Swaps in a nanobody against histidyl-tRNA synthetase

The target is histidyl-tRNA synthetase from Bacteroidota, possibly a single domain: MRFRRLTEEEFAAVEPEFVKFLSSQGLDAPEWQKVKSENPHMVEYLLDEFSTFFWESTTSRITFLERHTDEDRWVFKFSESRAKVFRLIHKKDGGDPDVYRGEKEFPEEARGREIFLLLEQGLLPCTEDRHKELDKLF

The starting nanobody, numbered sequentially along its chain: QVQLVEYGGGSVQAGGYLRLSCVASGSLYNFLSIGWYRQAPGKERELVASIFLRDFKIYADSVKGRFTISRDNAKNTVYLQMNSLKPEDTAVYYCAALRKRNPDEYYWGQGTQVTVSS

Computed backbone of the complex, before any changes:
């Protein structure tokens, strides 16, 4: 599987979207309860299908991922087939930070998985108002 | 609990080459970042090269084009190939790794001396 199944906590956080997904599959609340009791293979299938849909949708909307600690800051910018990375390392004397750059190419169909792997490591999407600021770095 | 051990330091003439190795006591997949720092006498420790995750490589401008970082996951080893060495590259070289925890855990090797004479 290109992604992973959502955890119970993650499912709970997006329950309205999961209910909408079930409805699109023809399952209202009574029918879903019946499937859960009678057809465990269908339950596993629907959980996996929704999780794949969730991660594909989530990763498709992401352009920037960042991670910030007291010592350094990582920013990744994703295009359709390439990622650029920018790392700042703060100096103890309070001077200008050291700046490091890198990049990686990948097939367009792998973009979602590349972003997913960074999300799994705890990088976060930036807010929309930060896009202009972050673009200047690249 | 993580141990990093550096190998391959030594003395060479300017224009020479060395290859450093860093052997980790566990899988390299456990690290968010692993790479090399150096510290010359009287200077602060600086990043030389690192690998973020599996294949995002970054380099200090001063070594780009001369040094190459790589990893061998089967041997739990990270390498620094240092070519076209200059006296300015003289320093103690440290392997360093970051493991994502709460809070993050940083690990350092003991260091290996590289000396480049003119």
């Amino acid at each position: 599987m290109r992604f992973r199944r959502l955890t119970e906590e993650e499912f709970a956080a997006v329950e309205p979207e999961f209910v909408k997904f079930l409805s699109s599959q023809g399952l209202d609340a009574p029918e879903w309860q019946k499937v859960k009791s009678e057809n465990p293979h269908m339950v596993e299938y629907l959980l996996d299908e929704f999780s794949t849909f969730f991660w594909e949708s989530t990763t498709s909307r992401i352009t920037f991922l960042e991670r910030h600690t007291d010592e350094d800051r990582w920013v990744f910018k994703f295009s359709e087939s390439r990622a650029k990375v920018f790392r700042l390392i703060h100096k103890k004397d309070g001077g200008d930070p050291d700046v490091y750059r890198g990049e990686k190419e990948f097939p367009e169909e792998a973009r979602g998985r590349e972003i997913f792997l960074l999300l799994e490591q705890g990088l976060l999407p930036c807010t929309e108002d930060r896009h202009k600021e972050l673009d200047k770095l690249f | 609990q993580v141990q990093l051990v550096e190998y391959g330091g030594g003395s060479v003439q300017a224009g020479g080459y060395l290859r450093l190795s860093c052997v980790a006591s566990g899988s390299l997949y456990n690290f968010l970042s692993i790479g090399w720092y150096r510290q010359a006498p009287g200077k602060e420790r600086e990043l030389v090269a690192s690998i973020f995750l599996r294949d995002f490589k970054i380099y200090a401008d001063s070594v780009k084009g001369r040094f190459t970082i790589s990893r061998d996951n089967a041997k739990n080893t990270v390498y620094l190939q240092m070519n076209s060495l200059k006296p300015e590259d003289t320093a103690v070289y440290y392997c360093a790794a970051l493991r994502k925890r709460n809070p993050d855990e940083y690990y350092w090797g003991q260091g290996t001396q590289v000396t480049v004479s003119s």

Every structure and outcome here is a computed prediction, and nothing has been measured.

1. The short version for R54A+I58V+R99D: likely better binding than the start. In CDR2, A54 makes a backbone hydrogen bond to target K104, where the arginine had no lasting contact. The smaller V58 keeps target Y100 and R101 but gives up W74 and R87. CDR3 position 99 stays off the interface. All three swaps carry forward, and none can take the credit alone.

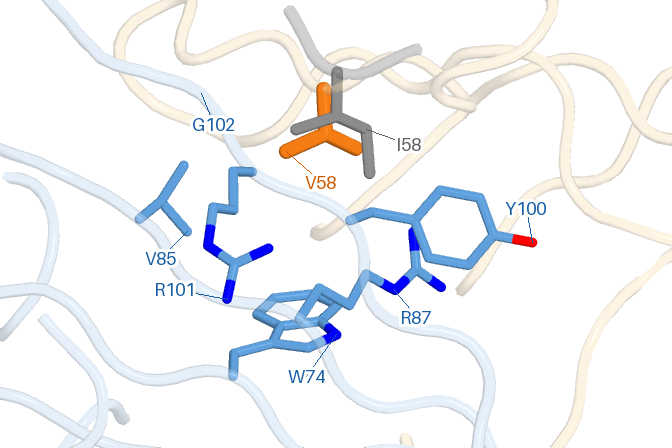
I58V among target W74, R87, Y100 and R101, with the old side chain gray, the new one orange and target residues blue. Each close-up shows one of several predicted models, with close polar atoms joined by dashes; the description keeps to bonds found in a majority of the models.

2. With L32S, binding is expected to drop sharply from the best design so far. This CDR1 leucine lies against target W74 and Q121, and with serine the mutant finds no reliable placement. A small polar side chain probably cannot supply the nonpolar bulk needed here. Leucine stays.

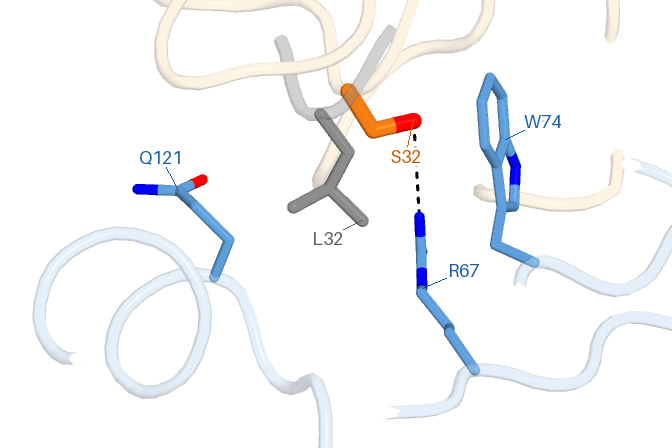
L32S near target R67, W74 and Q121.

3. Next to the best design so far, S50K+A54P+F56L is predicted to bind far worse, with no trustworthy pose. Each CDR2 swap is suspect. Lysine puts a positive charge where S50 hydrogen-bonds to target R87, proline constrains the backbone that bonds to target K104, and leucine removes a ring nestled among target F76, F78, A83, V85 and K104. None is kept.

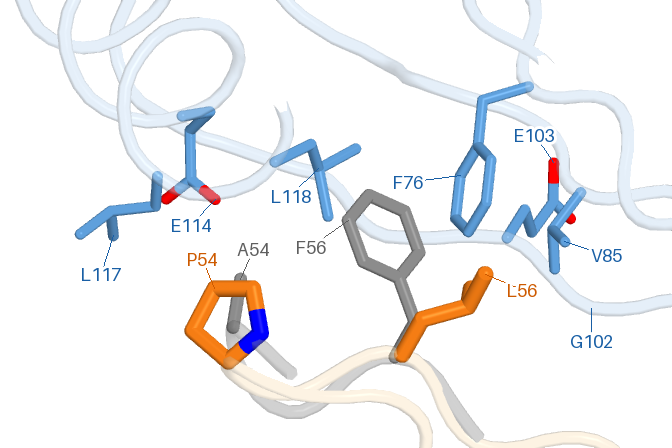
F56L and A54P near target F76, V85 and L118, with the mutant laid onto the earlier pose.

4. The binder with R101E is a stronger predicted hit and becomes the best design so far. Neither side chain at this CDR3 position holds a contact with the target. Elsewhere, binder S33 gains a hydrogen bond to target R87, and binder Y59 pairs backbones with target R101. Less positive charge may suit this arginine-bearing surface, but any effect appears indirect.

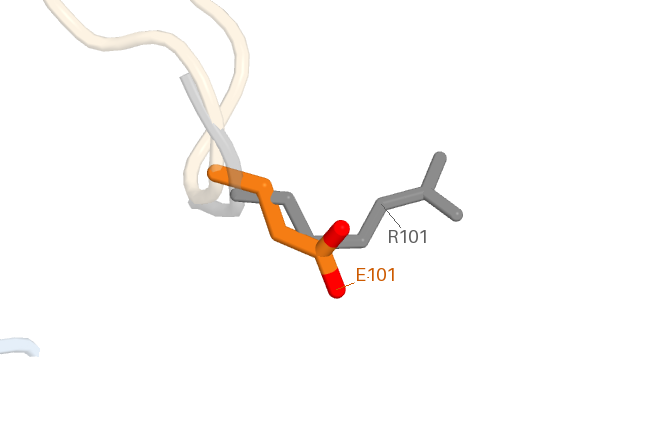
Binder swap R101E, with no target residue close enough to draw.

5. The F52G mutant's engagement with the target likely fades a great deal. In CDR2, F52 rests against target W74 and F76, whereas glycine only grazes W74. Binder L53 takes up both rings, but binder F56 loses target F78 and V58 loses target V85. Removing the side chain probably leaves a gap that its neighbors fill poorly, and the swap is dropped.

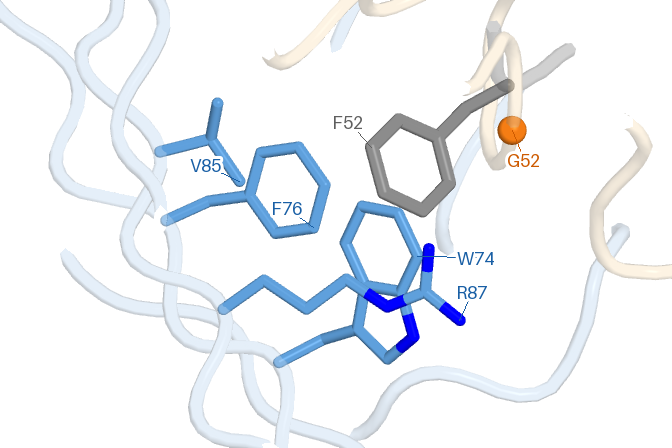
F52G beside target W74, F76, V85 and R87.

6. The short version for A54L+D55I+V58R: likely much worse binding. The nanobody docks differently, with L54 on target V14, I55 on target E10 and F54, and R58 on target L124. Arginine may be unwelcome in the original spot, beside target R87 and R101, though the other swaps could also drive the move. All three are discarded.

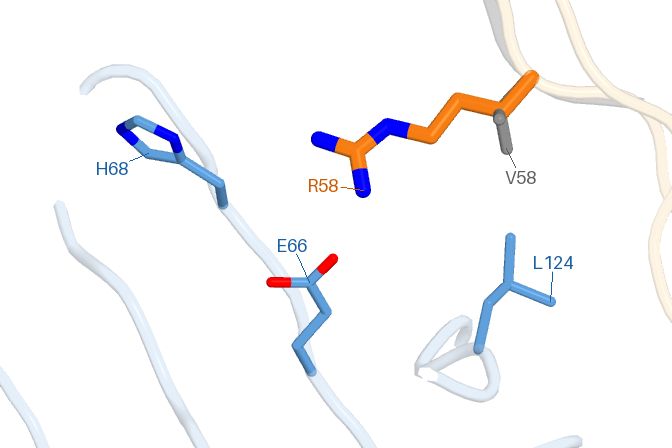
V58R near target E66, H68 and L124, with the old binder laid onto the new pose.

7. With Y106V, binding is expected to decrease. The CDR3 tyrosine hydrogen-bonds to target D72 and R87, while valine is short, lacks a hydroxyl and holds no contact. Binder S33 also loses its bond to R87, and binder D104 comes near the like-charged target D70. These polar penalties plausibly explain the decline, so tyrosine stays.

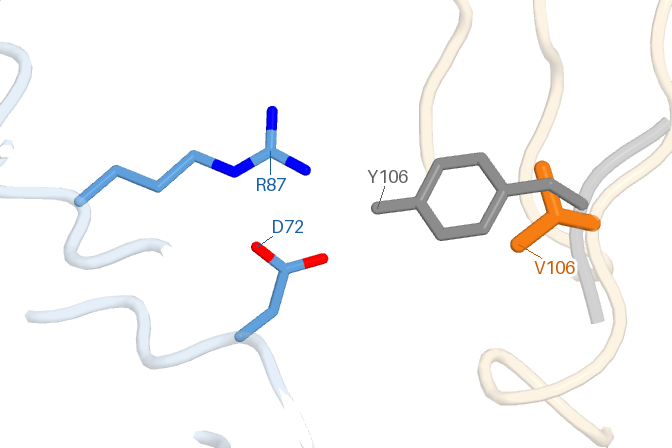
Y106V beside target D72 and R87.

8. Next to the best design so far, D55I+N102P+D104G is predicted to bind far worse and is set aside. In CDR3, position 102 is out of contact either way, and G104 loses the aspartate's contact with target T69. The pose changes, taking I55 to target E10, F54 and W55, whereas D55 only brushed target K104. Both mutants containing D55I relocate, hinting that an exposed hydrophobe here favors another patch, though neither isolates it.

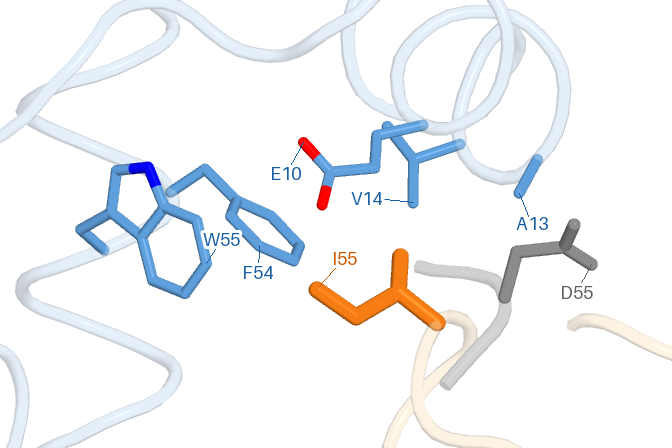
D55I near target E10, F54 and W55, with the old binder laid onto the new pose.

9. The binder with F52L is a stronger predicted hit and takes over as the best design so far. Leucine keeps target W74 and trades F76 for R87, while binder L53 also reaches W74. Binder L32 and L98 lose W74, and S33 loses its bond to R87, so the gain seems to reflect fit more than added contact. This spot apparently needs hydrophobic bulk but no ring.

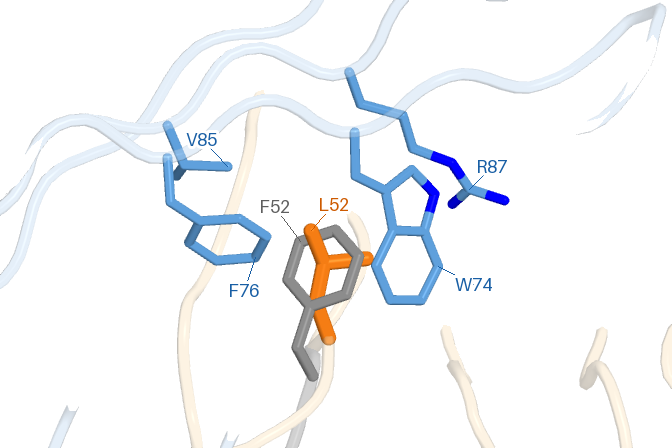
F52L among target W74, F76, V85 and R87.

10. The L52I mutant's engagement with the target likely fades. Isoleucine keeps target W74 and R87 and even adds F76. However, binder A54 loses both its backbone bond to target K104 and its contact with L118, and binder F56 loses target F78. Branching next to the backbone may nudge the rest of CDR2 out of place. Leucine is retained.

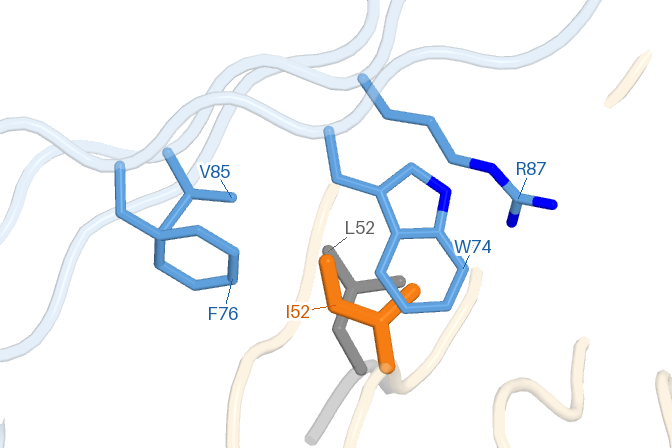
L52I among target W74, F76, V85 and R87.

11. The short version for L53Q+A54P+V58T: likely much worse binding. L53 sits against target W74 and Q121, but glutamine merely skims L118 and Q121. P54 touches target L117 and, having no backbone NH, presumably cannot keep the bond to K104. T58 trades target R87 for W74 and brings a hydroxyl beside V85 and Y100. The blame cannot be divided, and nothing carries forward.

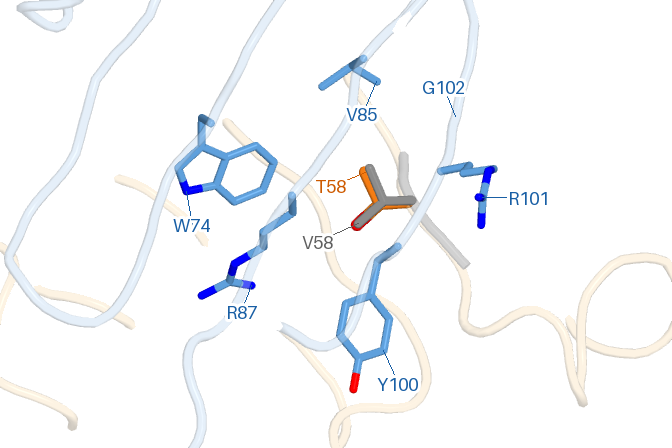
V58T among target W74, V85, Y100 and R101.

12. With V58Y, binding is expected to fall steeply, and no convincing pose emerges. Valine fits among target V85, R87, Y100 and R101. That space probably accommodates a compact side chain but not a tyrosine ring, so valine stays.

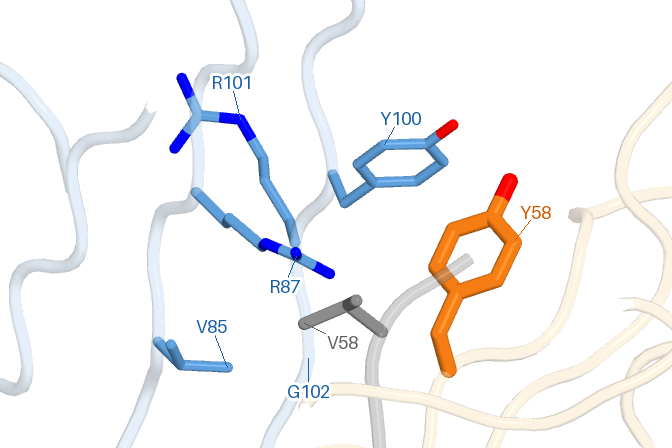
V58Y among target V85, R87, Y100 and R101.

13. Next to the best design so far, F56V is predicted to bind far worse. The phenylalanine spans target F76, F78, A83, V85 and K104. Valine keeps only V85 of these and otherwise meets G102 and E103. It seems too short to reach the target's aromatic rings, so hydrophobicity alone is not enough. F56 remains.

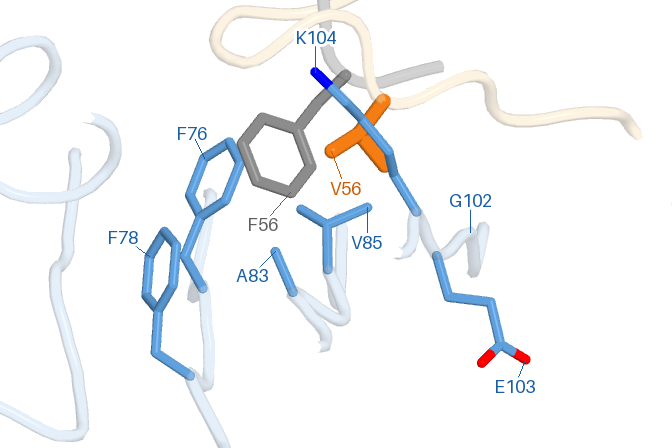
F56V near target F76, F78, A83, V85 and K104.

14. The binder with L52I+A54L+V58I is a weaker predicted hit and is not kept. L54 preserves the bond to target K104 and adds E114 and L117 to its contact with L118. But I52 trades target R87 for F76 and V85, I58 loses V85, and binder S50 loses its bond to R87. As with L52I alone, binder F56 loses target F78, so that swap may be responsible again.

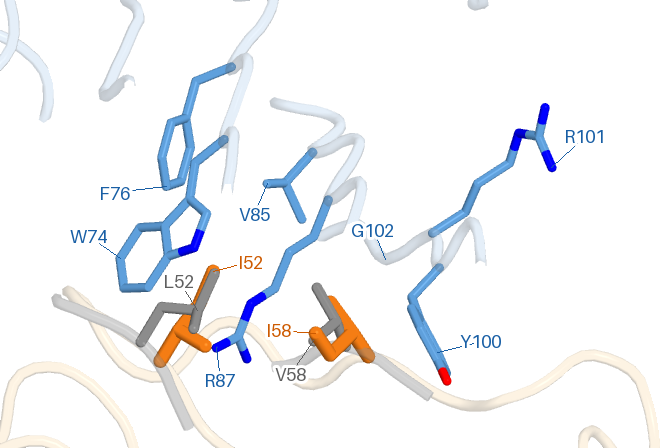
V58I and L52I near target W74, F76, V85, R87 and Y100.

15. The L32M+D55R+Y106H mutant's engagement with the target likely remains steady. M32 sits more fully against target R67 and W74 than leucine does. R55 forms a salt bridge with target E114, touches L117 and makes a backbone bond to K104, though it also nears that lysine's positive charge. Meanwhile, H106 loses the tyrosine's bond to target R87, and binder A54 loses its bond to K104. Gains and losses may cancel, and the best design so far stands.

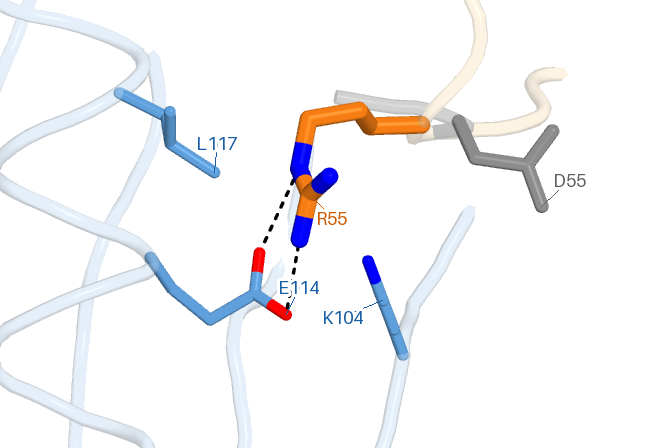
D55R beside target K104, E114 and L117.

The best design overall comes from mutant 9 and carries F52L+R54A+I58V+R99D+R101E. It has a confidently modelled interface and is predicted to bind far better than the start.

Its sequence: QVQLVEYGGGSVQAGGYLRLSCVASGSLYNFLSIGWYRQAPGKERELVASILLADFKVYADSVKGRFTISRDNAKNTVYLQMNSLKPEDTAVYYCAALDKENPDEYYWGQGTQVTVSS

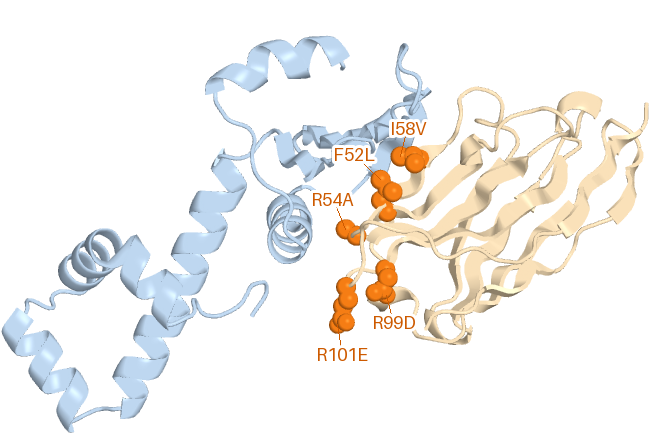
The final complex, with the target pale blue, the binder pale orange and side chains that differ from the start as orange spheres.

The predictions favor a binder that lays a hydrophobic CDR2 across the target's strands. Binder position 56 wants phenylalanine, reaching target F76 and F78. Position 52 prefers leucine against target W74 and R87, over phenylalanine, isoleucine or glycine. Position 58 suits a compact valine beside target V85 and Y100. L53 covers target W74 and Q121, and position 32 appears to need a sizeable nonpolar residue such as leucine or perhaps methionine.

Around this core, the favored design hydrogen-bonds to target R87 through S50 and Y106, to K104 through the A54 backbone, and to Q121 through K100. Target R101 pairs backbones with binder Y59 and forms a salt bridge with binder D61, while framework L47 and A60 rest on target Y100. Glutamate is preferred to arginine at binder position 101, despite making no direct contact.

The predictions argue against serine at binder position 32, glycine at 52, valine at 56 or 106, and tyrosine at 58. Proline at 54, isoleucine at 55 and positive charge at 50 or 58 also look risky, though each is seen only in combination with other swaps.